Side-chain replacements in a minibinder against a Thiomicrorhabdus Hpt domain

The starting design was a 64-residue, three-helix minibinder set against the helices of an Hpt domain-containing protein from an unclassified Thiomicrorhabdus. All structures and binding effects described here were computed, not measured.

Target sequence: MQASQSSSHDVVSQERLDELNTLIGEQLPLVLNTYIDTSSINVDELLNAQERRDYIHMASVCHKLKGSASSIGATNLPQLCVQLEELLNQTKDINEIPKVLSMIQTENSAIIHTLKNYLNSLNT

Starting binder sequence: MREEIRKEAEELMRRIKESDNLIPKLILLYRLKRVVEKSGDEELERQLEKIRRVVREHIEEERR

The predicted pose of the binder on its target:
């Protein structure tokens, strides 16, 4: 009997991707590849800003990543971004920032992997 | 039919100009592209090209 289900494959809503495919069709790969490129830059910027303790810049980048992730149907990353925004705005539990950043980095890497597989499946 | 397509294109253009997040802006751009291509309207095509340049600049800013 199955004991559990892996949740790593649910990092992006298939329903949202299908909706986008209906709306923009053949242009969807351009949008998803742009997300892959810019979200990777956003995560690197978050990590670099953390090293400099530039919390204002971190909040700005985090807000961008949240909106981008939401628009392509990311299921968990937007909430992780909200958690980071709350830590940055309240200046409370600053020691939790590295942990939430690590979770954001891991989640976005899983999203990128899923999107690349999705893009490859469109070619077959 | 033609007036409805023009109204839809103009609404999408307005939303693109108001958007400040790159990825939602790209989704709007590609919706607009499909509407304009169906229209065959030369003025809408010229407007689309101007918007595409602005969006391209935004992409380059994000990649810095």
């Amino acid at each position: 009997m199955q004991a559990s289900q892996s949740s790593s494959h649910d990092v992006v809503s298939q329903e949202r991707l299908d909706e986008l495919n209906t709306l923009i069709g053949e242009q969807l790969p351009l949008v998803l590849n742009t997300y892959i490129d810019t979200s990777s830059i956003n995560v690197d910027e978050l990590l670099n800003a953390q090293e400099r303790r530039d919390y204002i810049h971190m909040a700005s980048v985090c807000h961008k990543l949240k909106g981008s992730a939401s628009s392509i149907g990311a299921t968990n990353l937007p909430q992780l971004c909200v958690q980071l925004e709350e830590l940055l705005n309240q200046t409370k539990d600053i020691n939790e920032i590295p942990k939430v950043l690590s979770m954001i980095q891991t989640e976005n890497s899983a999203i990128i992997h899923t999107l690349k597989n999705y893009l490859n499946s469109l070619n077959t | 039919m033609r007036e409805e397509i023009r109204k839809e294109a103009e609404e999408l253009m307005r939303r693109i100009k108001e958007s400040d997040n790159l990825i939602p802006k790209l989704i709007l751009l590609y919706r607009l592209k499909r509407v304009v291509e169906k229209s065959g309207d030369e003025e809408l095509e010229r407007q689309l090209e101007k918007i595409r340049r602005v969006v391209r600049e935004h992409i380059e800013e994000e990649r810095r």

The binder's second helix supplied most of the contacts, with L22, I23, P24, L26, I27 and Y30 lying on a surface that included target L20, I24, L30, V31, T34, Y35 and S71. Binder N21, in the preceding loop, and R34 added hydrogen bonds. From the third helix, E62 and R63 formed salt bridges with target K64 and D37, respectively. Each step was made on, and compared with, the best design so far, called the current lead. Residues below belong to the binder unless marked as the target's.

Step 1. I23H/P24H replaced an isoleucine resting on target T34, Y35 and S68 and a proline resting on target S71. In this binder, the pair was predicted to reduce binding. The pose changed: H23 lay against target G67, S68 and S71, hydrogen bonding to the last, while H24 had no stable partner. A polar ring may have suited the site beside target Y35 less well than an aliphatic side chain.

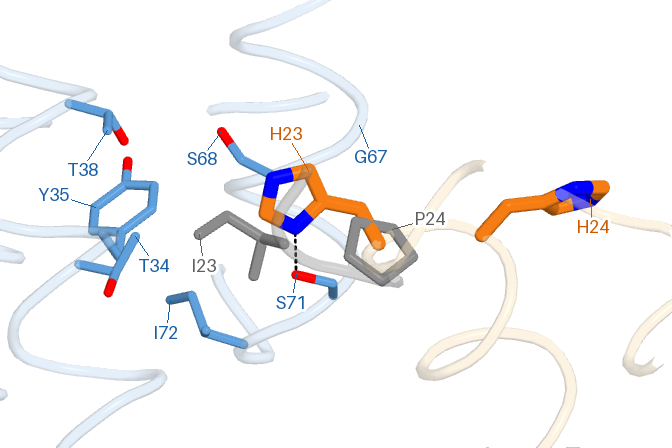
I23H/P24H near target T34, Y35, G67, S68 and S71, with old side chains in gray, new ones in orange and target residues in blue. The close-ups each come from a single predicted structure, whose polar contacts are dashed; a bond that most other predictions lack is treated as absent in the text.

Step 2. I27M/R31N changed a residue packed against target L20 and S71 and one that grazed target I24. Per the model, it probably lowered affinity sharply. No reliable pose emerged, so the contacts could not explain the loss or assign it to either replacement.

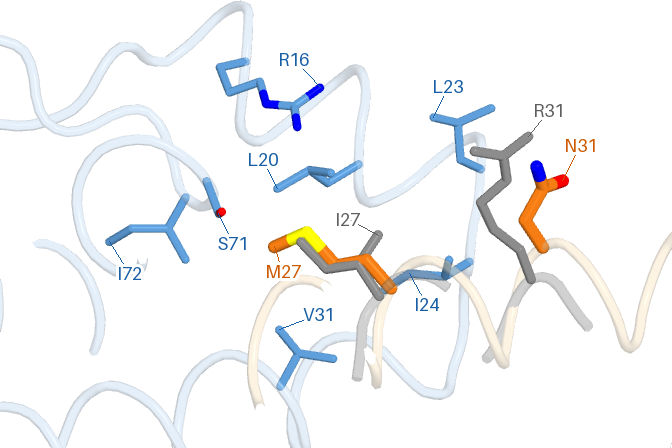
I27M/R31N with target L20, I24 and S71.

Step 3. P24E/L48M altered the proline on target S71 and a third-helix leucine with no lasting target contact. The computed result was a probable gain in affinity, and this design became the current lead. E24 only brushed target S71 and M48 stayed out of contact, but D20 gained a hydrogen bond to target H63 and I23 now reached target S71. The benefit may have been indirect, through a small adjustment of the loop and the start of the second helix.

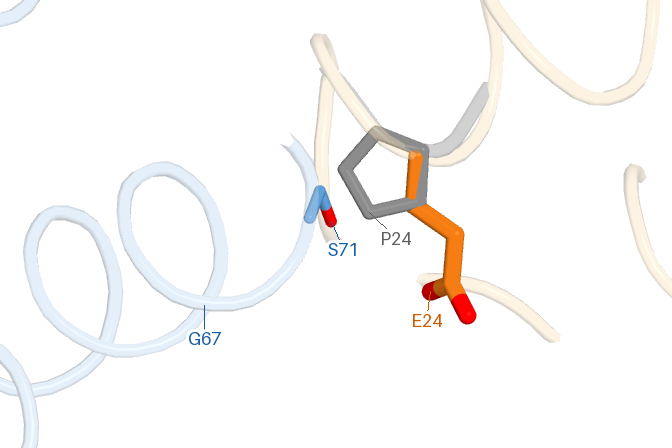
P24E beside target G67 and S71.

Step 4. D20N/E62R removed two acidic groups, one hydrogen bonded to target H63 and the other paired with target K64. In this binder, weaker binding was predicted. N20 had no persistent contact, and R62, although hydrogen bonded to target N42, placed a positive charge near target K64. I23 also lost target S71, and R34 its bond to the target T22 backbone. Charge repulsion and the lost bonds could each have contributed.

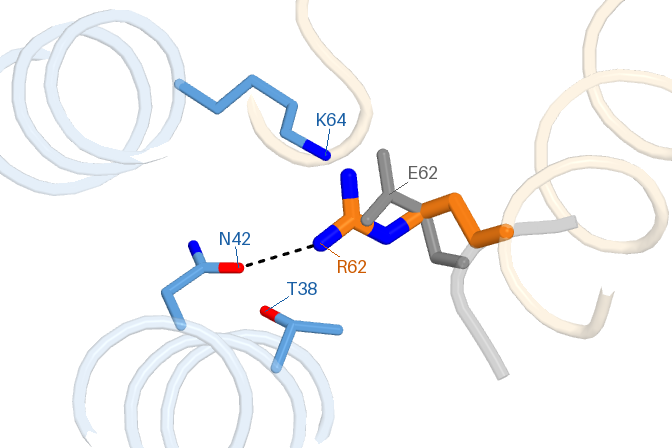
E62R with target T38, N42 and K64.

Step 5. I23V/Y30F trimmed the isoleucine on target T34, Y35, S68 and S71 and removed the hydroxyl from the tyrosine on target I24, Q27, L30 and V31. Per the model, affinity was probably unaltered, and the current lead was kept. V23 still met target Y35 and S68, and F30 kept all the tyrosine's partners. Both replacements preserved nonpolar packing, which may explain the tolerance.

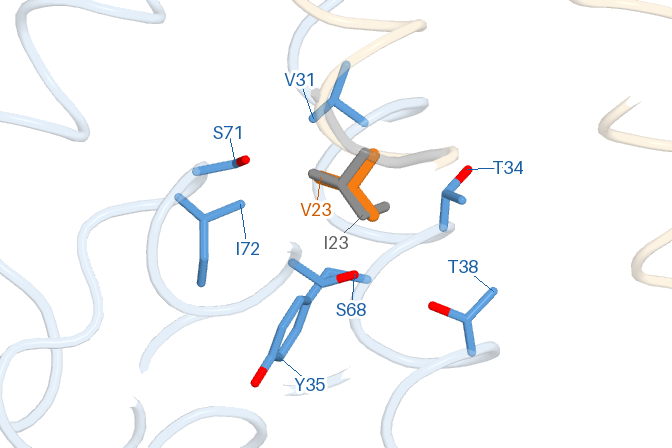
I23V with target T34, Y35, S68 and S71.

Step 6. N21R/E62M replaced the partner of target K64's charge and the loop asparagine, which touched target G67 and hydrogen bonded to target S68 and the target K64 backbone. The prediction was a large loss in affinity. The model could not place the binder with confidence, leaving the cause uncertain, although removing two polar anchors at once was a plausible one.

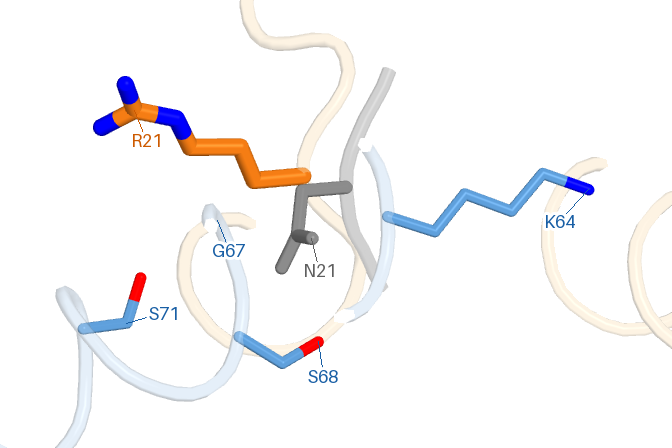
N21R near target K64, G67 and S68.

Step 7. D20R/L22Q changed the aspartate bonded to target H63 and a leucine in marginal contact with target T34 and T38. In this binder, the pair was expected to reduce binding. Neither new residue held a target contact, and R34 lost its bond to the target T22 backbone. As in step 4, losing the hydrogen bond to target H63 may have mattered.

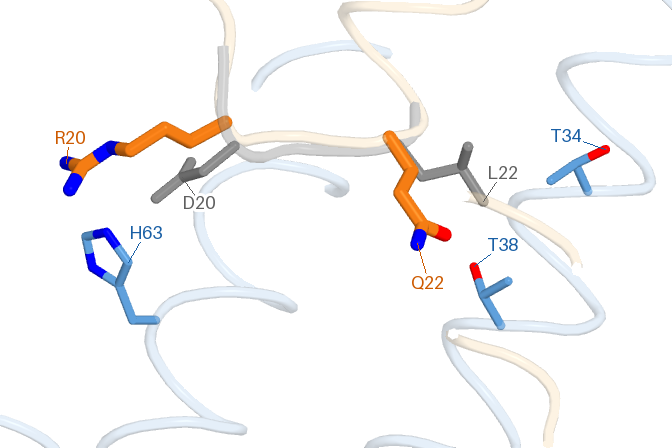
D20R/L22Q with target T34, T38 and H63.

Step 8. N21H/R34M replaced the asparagine bonded to target K64 and S68, and an arginine that bonded to the backbone of target T22 and L23 and lay on target L23 and I24. Per the model, affinity probably fell steeply. H21 rested on target H63 and G67, and M34 scarcely reached target L23. Neither retained a hydrogen bond, suggesting that nonpolar contact was a poor substitute at one or both sites.

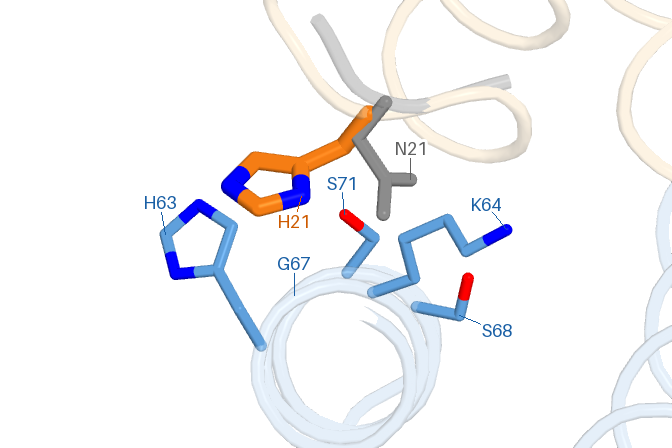
N21H with target H63, K64, G67 and S68.

Step 9. Y30F/R34N combined the tyrosine on target I24, Q27, L30 and V31 with the arginine at the target T22 and L23 backbone. The calculation indicated no real difference in affinity, so the current lead stood. F30 packed as before, and N34 kept the bond to the target L23 backbone. Arginine's length and charge therefore appeared dispensable when a hydrogen bond donor remained.

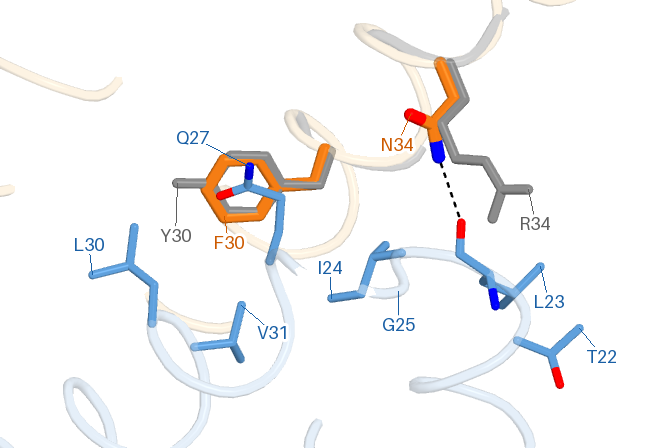
Y30F/R34N with target T22, L23, I24, Q27, L30 and V31.

Step 10. I23Q/E24Y changed the isoleucine spanning target T34, Y35, S68 and S71 and the glutamate that skimmed target S71. In this binder, binding was predicted to weaken greatly. The pose shifted, with Q23 on target G67, S68 and S71 and Y24 lacking a regular partner. The resemblance to step 1 suggested that a polar residue 23 could not hold the site at target T34 and Y35, although position 24 changed both times.

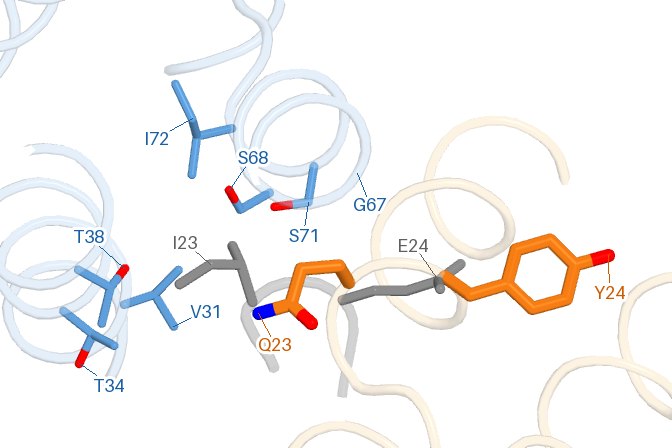
I23Q/E24Y with target T34, G67, S68 and S71.

Step 11. E18G/Y30F paired a first-helix glutamate that had no sustained target contact with the tyrosine on target I24, Q27, L30 and V31. Per the model, it probably left affinity unchanged, and it was not carried forward. G18 likewise stayed clear of the target, and F30 again reproduced the packing, consistent with the ring mattering more than its hydroxyl.

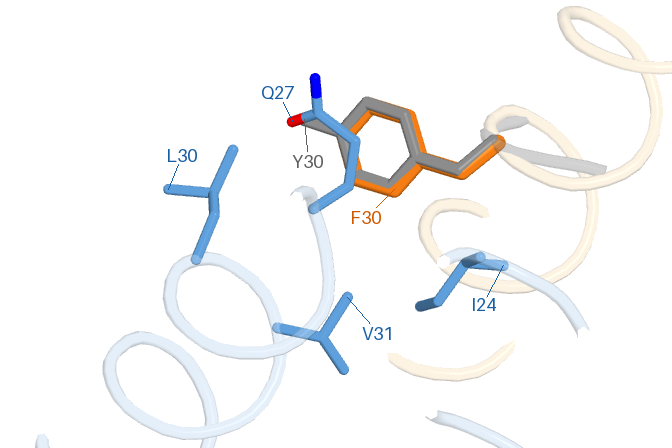
Y30F against target I24, Q27, L30 and V31.

Step 12. L26A/Y30F shortened the leucine on target T34 and again changed the tyrosine on target I24, Q27, L30 and V31. The computed outcome was a large drop in affinity. F30 kept its contacts, whereas A26 made only a faint one with target V31. Because Y30F had appeared in three neutral steps, lost packing at position 26 was the likelier cause.

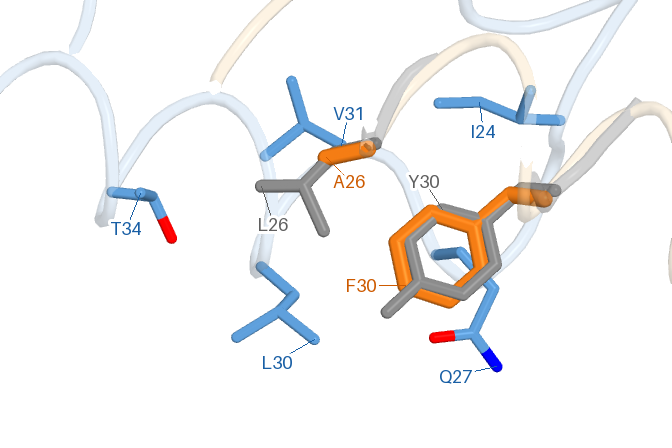
L26A/Y30F with target I24, Q27, L30, V31 and T34.

Step 13. L26Y/E62D enlarged the residue on target T34 and shortened the one paired with target K64. In this binder, the predicted effect was reduced binding. Y26 gained no partner beyond target T34, D62 lost the salt bridge, and I23 left target S71. Aspartate was perhaps too short to pair with the lysine, though the tyrosine may also have fitted poorly.

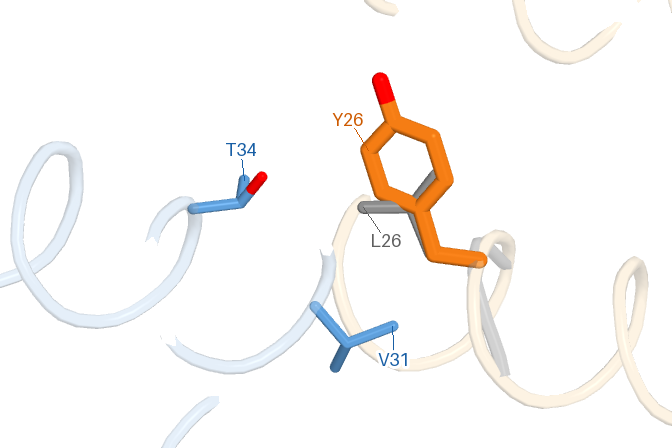
L26Y beside target V31 and T34.

Step 14. E24H/L26M replaced the glutamate at the edge of target S71 and the leucine on target T34. Per the model, it probably raised affinity, and the design became the current lead. H24 remained peripheral, while M26 covered target L30 and V31 as well as T34. Methionine's flexible, unbranched chain plausibly fitted this nonpolar patch better, although the two replacements were not separated.

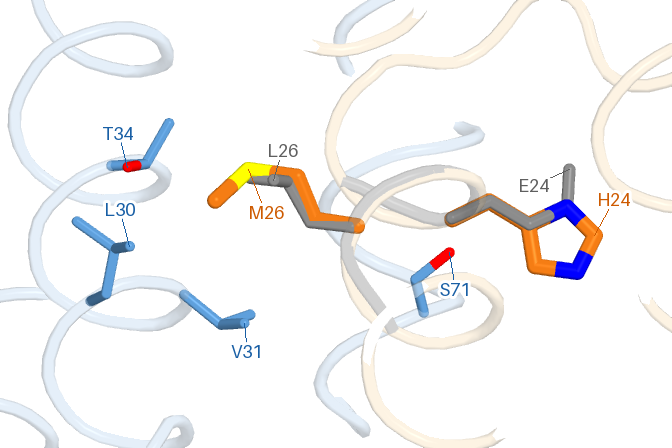
E24H/L26M with target L30, V31, T34 and S71.

Step 15. D20L/M26Y exchanged the aspartate bonded to target H63 and the methionine across target L30, V31 and T34. The prediction was a substantial loss in affinity. L20 found no lasting partner and Y26 met only target T34. Elsewhere, I27 lost target V31 and E62 its salt bridge. The rigid ring may have disturbed neighbouring packing, compounding the missing hydrogen bond.

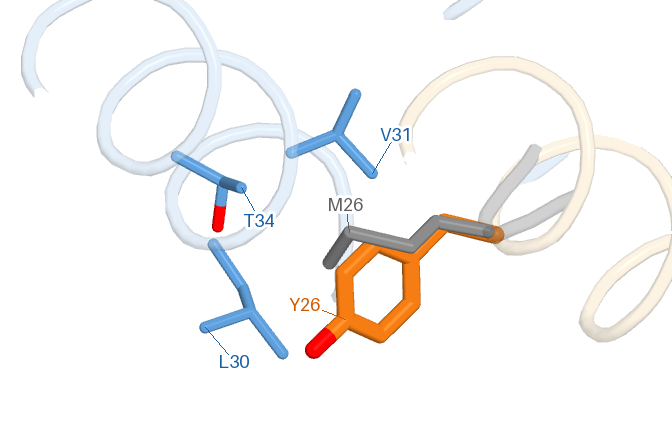
M26Y with target L30, V31 and T34.

Step 16. D20E/I27M lengthened the aspartate at target H63 and replaced the isoleucine on target L20, V31 and S71. In this binder, much weaker binding was predicted. E20 made no stable contact despite keeping the charge, and M27 retained target L20 and S71 but not V31. Side-chain length at position 20, branching at position 27, or both may have been important.

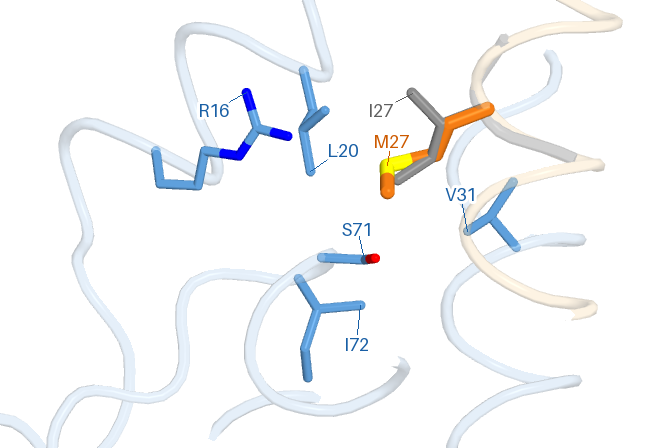
I27M with target L20, V31 and S71.

Step 17. H24I/E62N changed the histidine lightly touching target S71 and the glutamate paired with target K64. Per the model, affinity probably dropped markedly. I24 grazed target G67 and S71, and N62 grazed target T38 and I41, with no salt bridge. L22 gained target T34, but D20, N21 and I23 lost target H63, G67 and S71, respectively. Either replacement could have loosened this end of the interface.

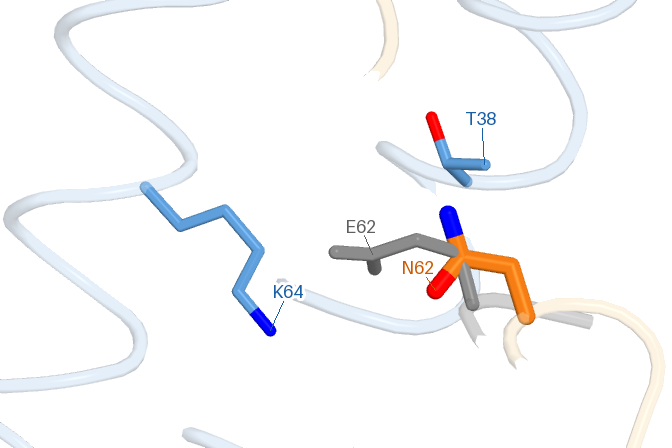
E62N with target T38 and K64.

The best design overall came from step 14 and differed from the start by P24H/L26M/L48M. It was predicted to bind better than the starting design, with a confidently modelled interface.

Final binder sequence: MREEIRKEAEELMRRIKESDNLIHKMILLYRLKRVVEKSGDEELERQMEKIRRVVREHIEEERR

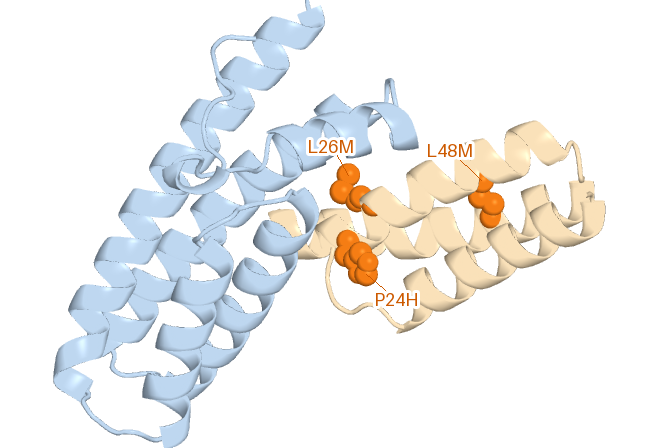
The final complex, with the target in pale blue, the binder in pale orange and the side chains that differ from the start as orange spheres.

Because replacements came in pairs, preferences at single positions remained inferences. The predictions favored a nonpolar face on the second helix: isoleucine or valine at 23 against target Y35 and S68, methionine at 26 across target L30, V31 and T34, isoleucine at 27 on target L20, V31 and S71, and tyrosine or phenylalanine at 30 by target I24 and L30. Around it they favored polar groups of matching reach: D20 for target H63, N21 for target S68 and the target K64 backbone, arginine or asparagine at 34 for the target L23 backbone, and E62 for target K64. R63 paired with target D37 but was never varied. They weighed against histidine or glutamine at 23, alanine or tyrosine at 26, methionine at 27 or 34, and giving up D20, N21 or E62, even for a residue of similar chemistry.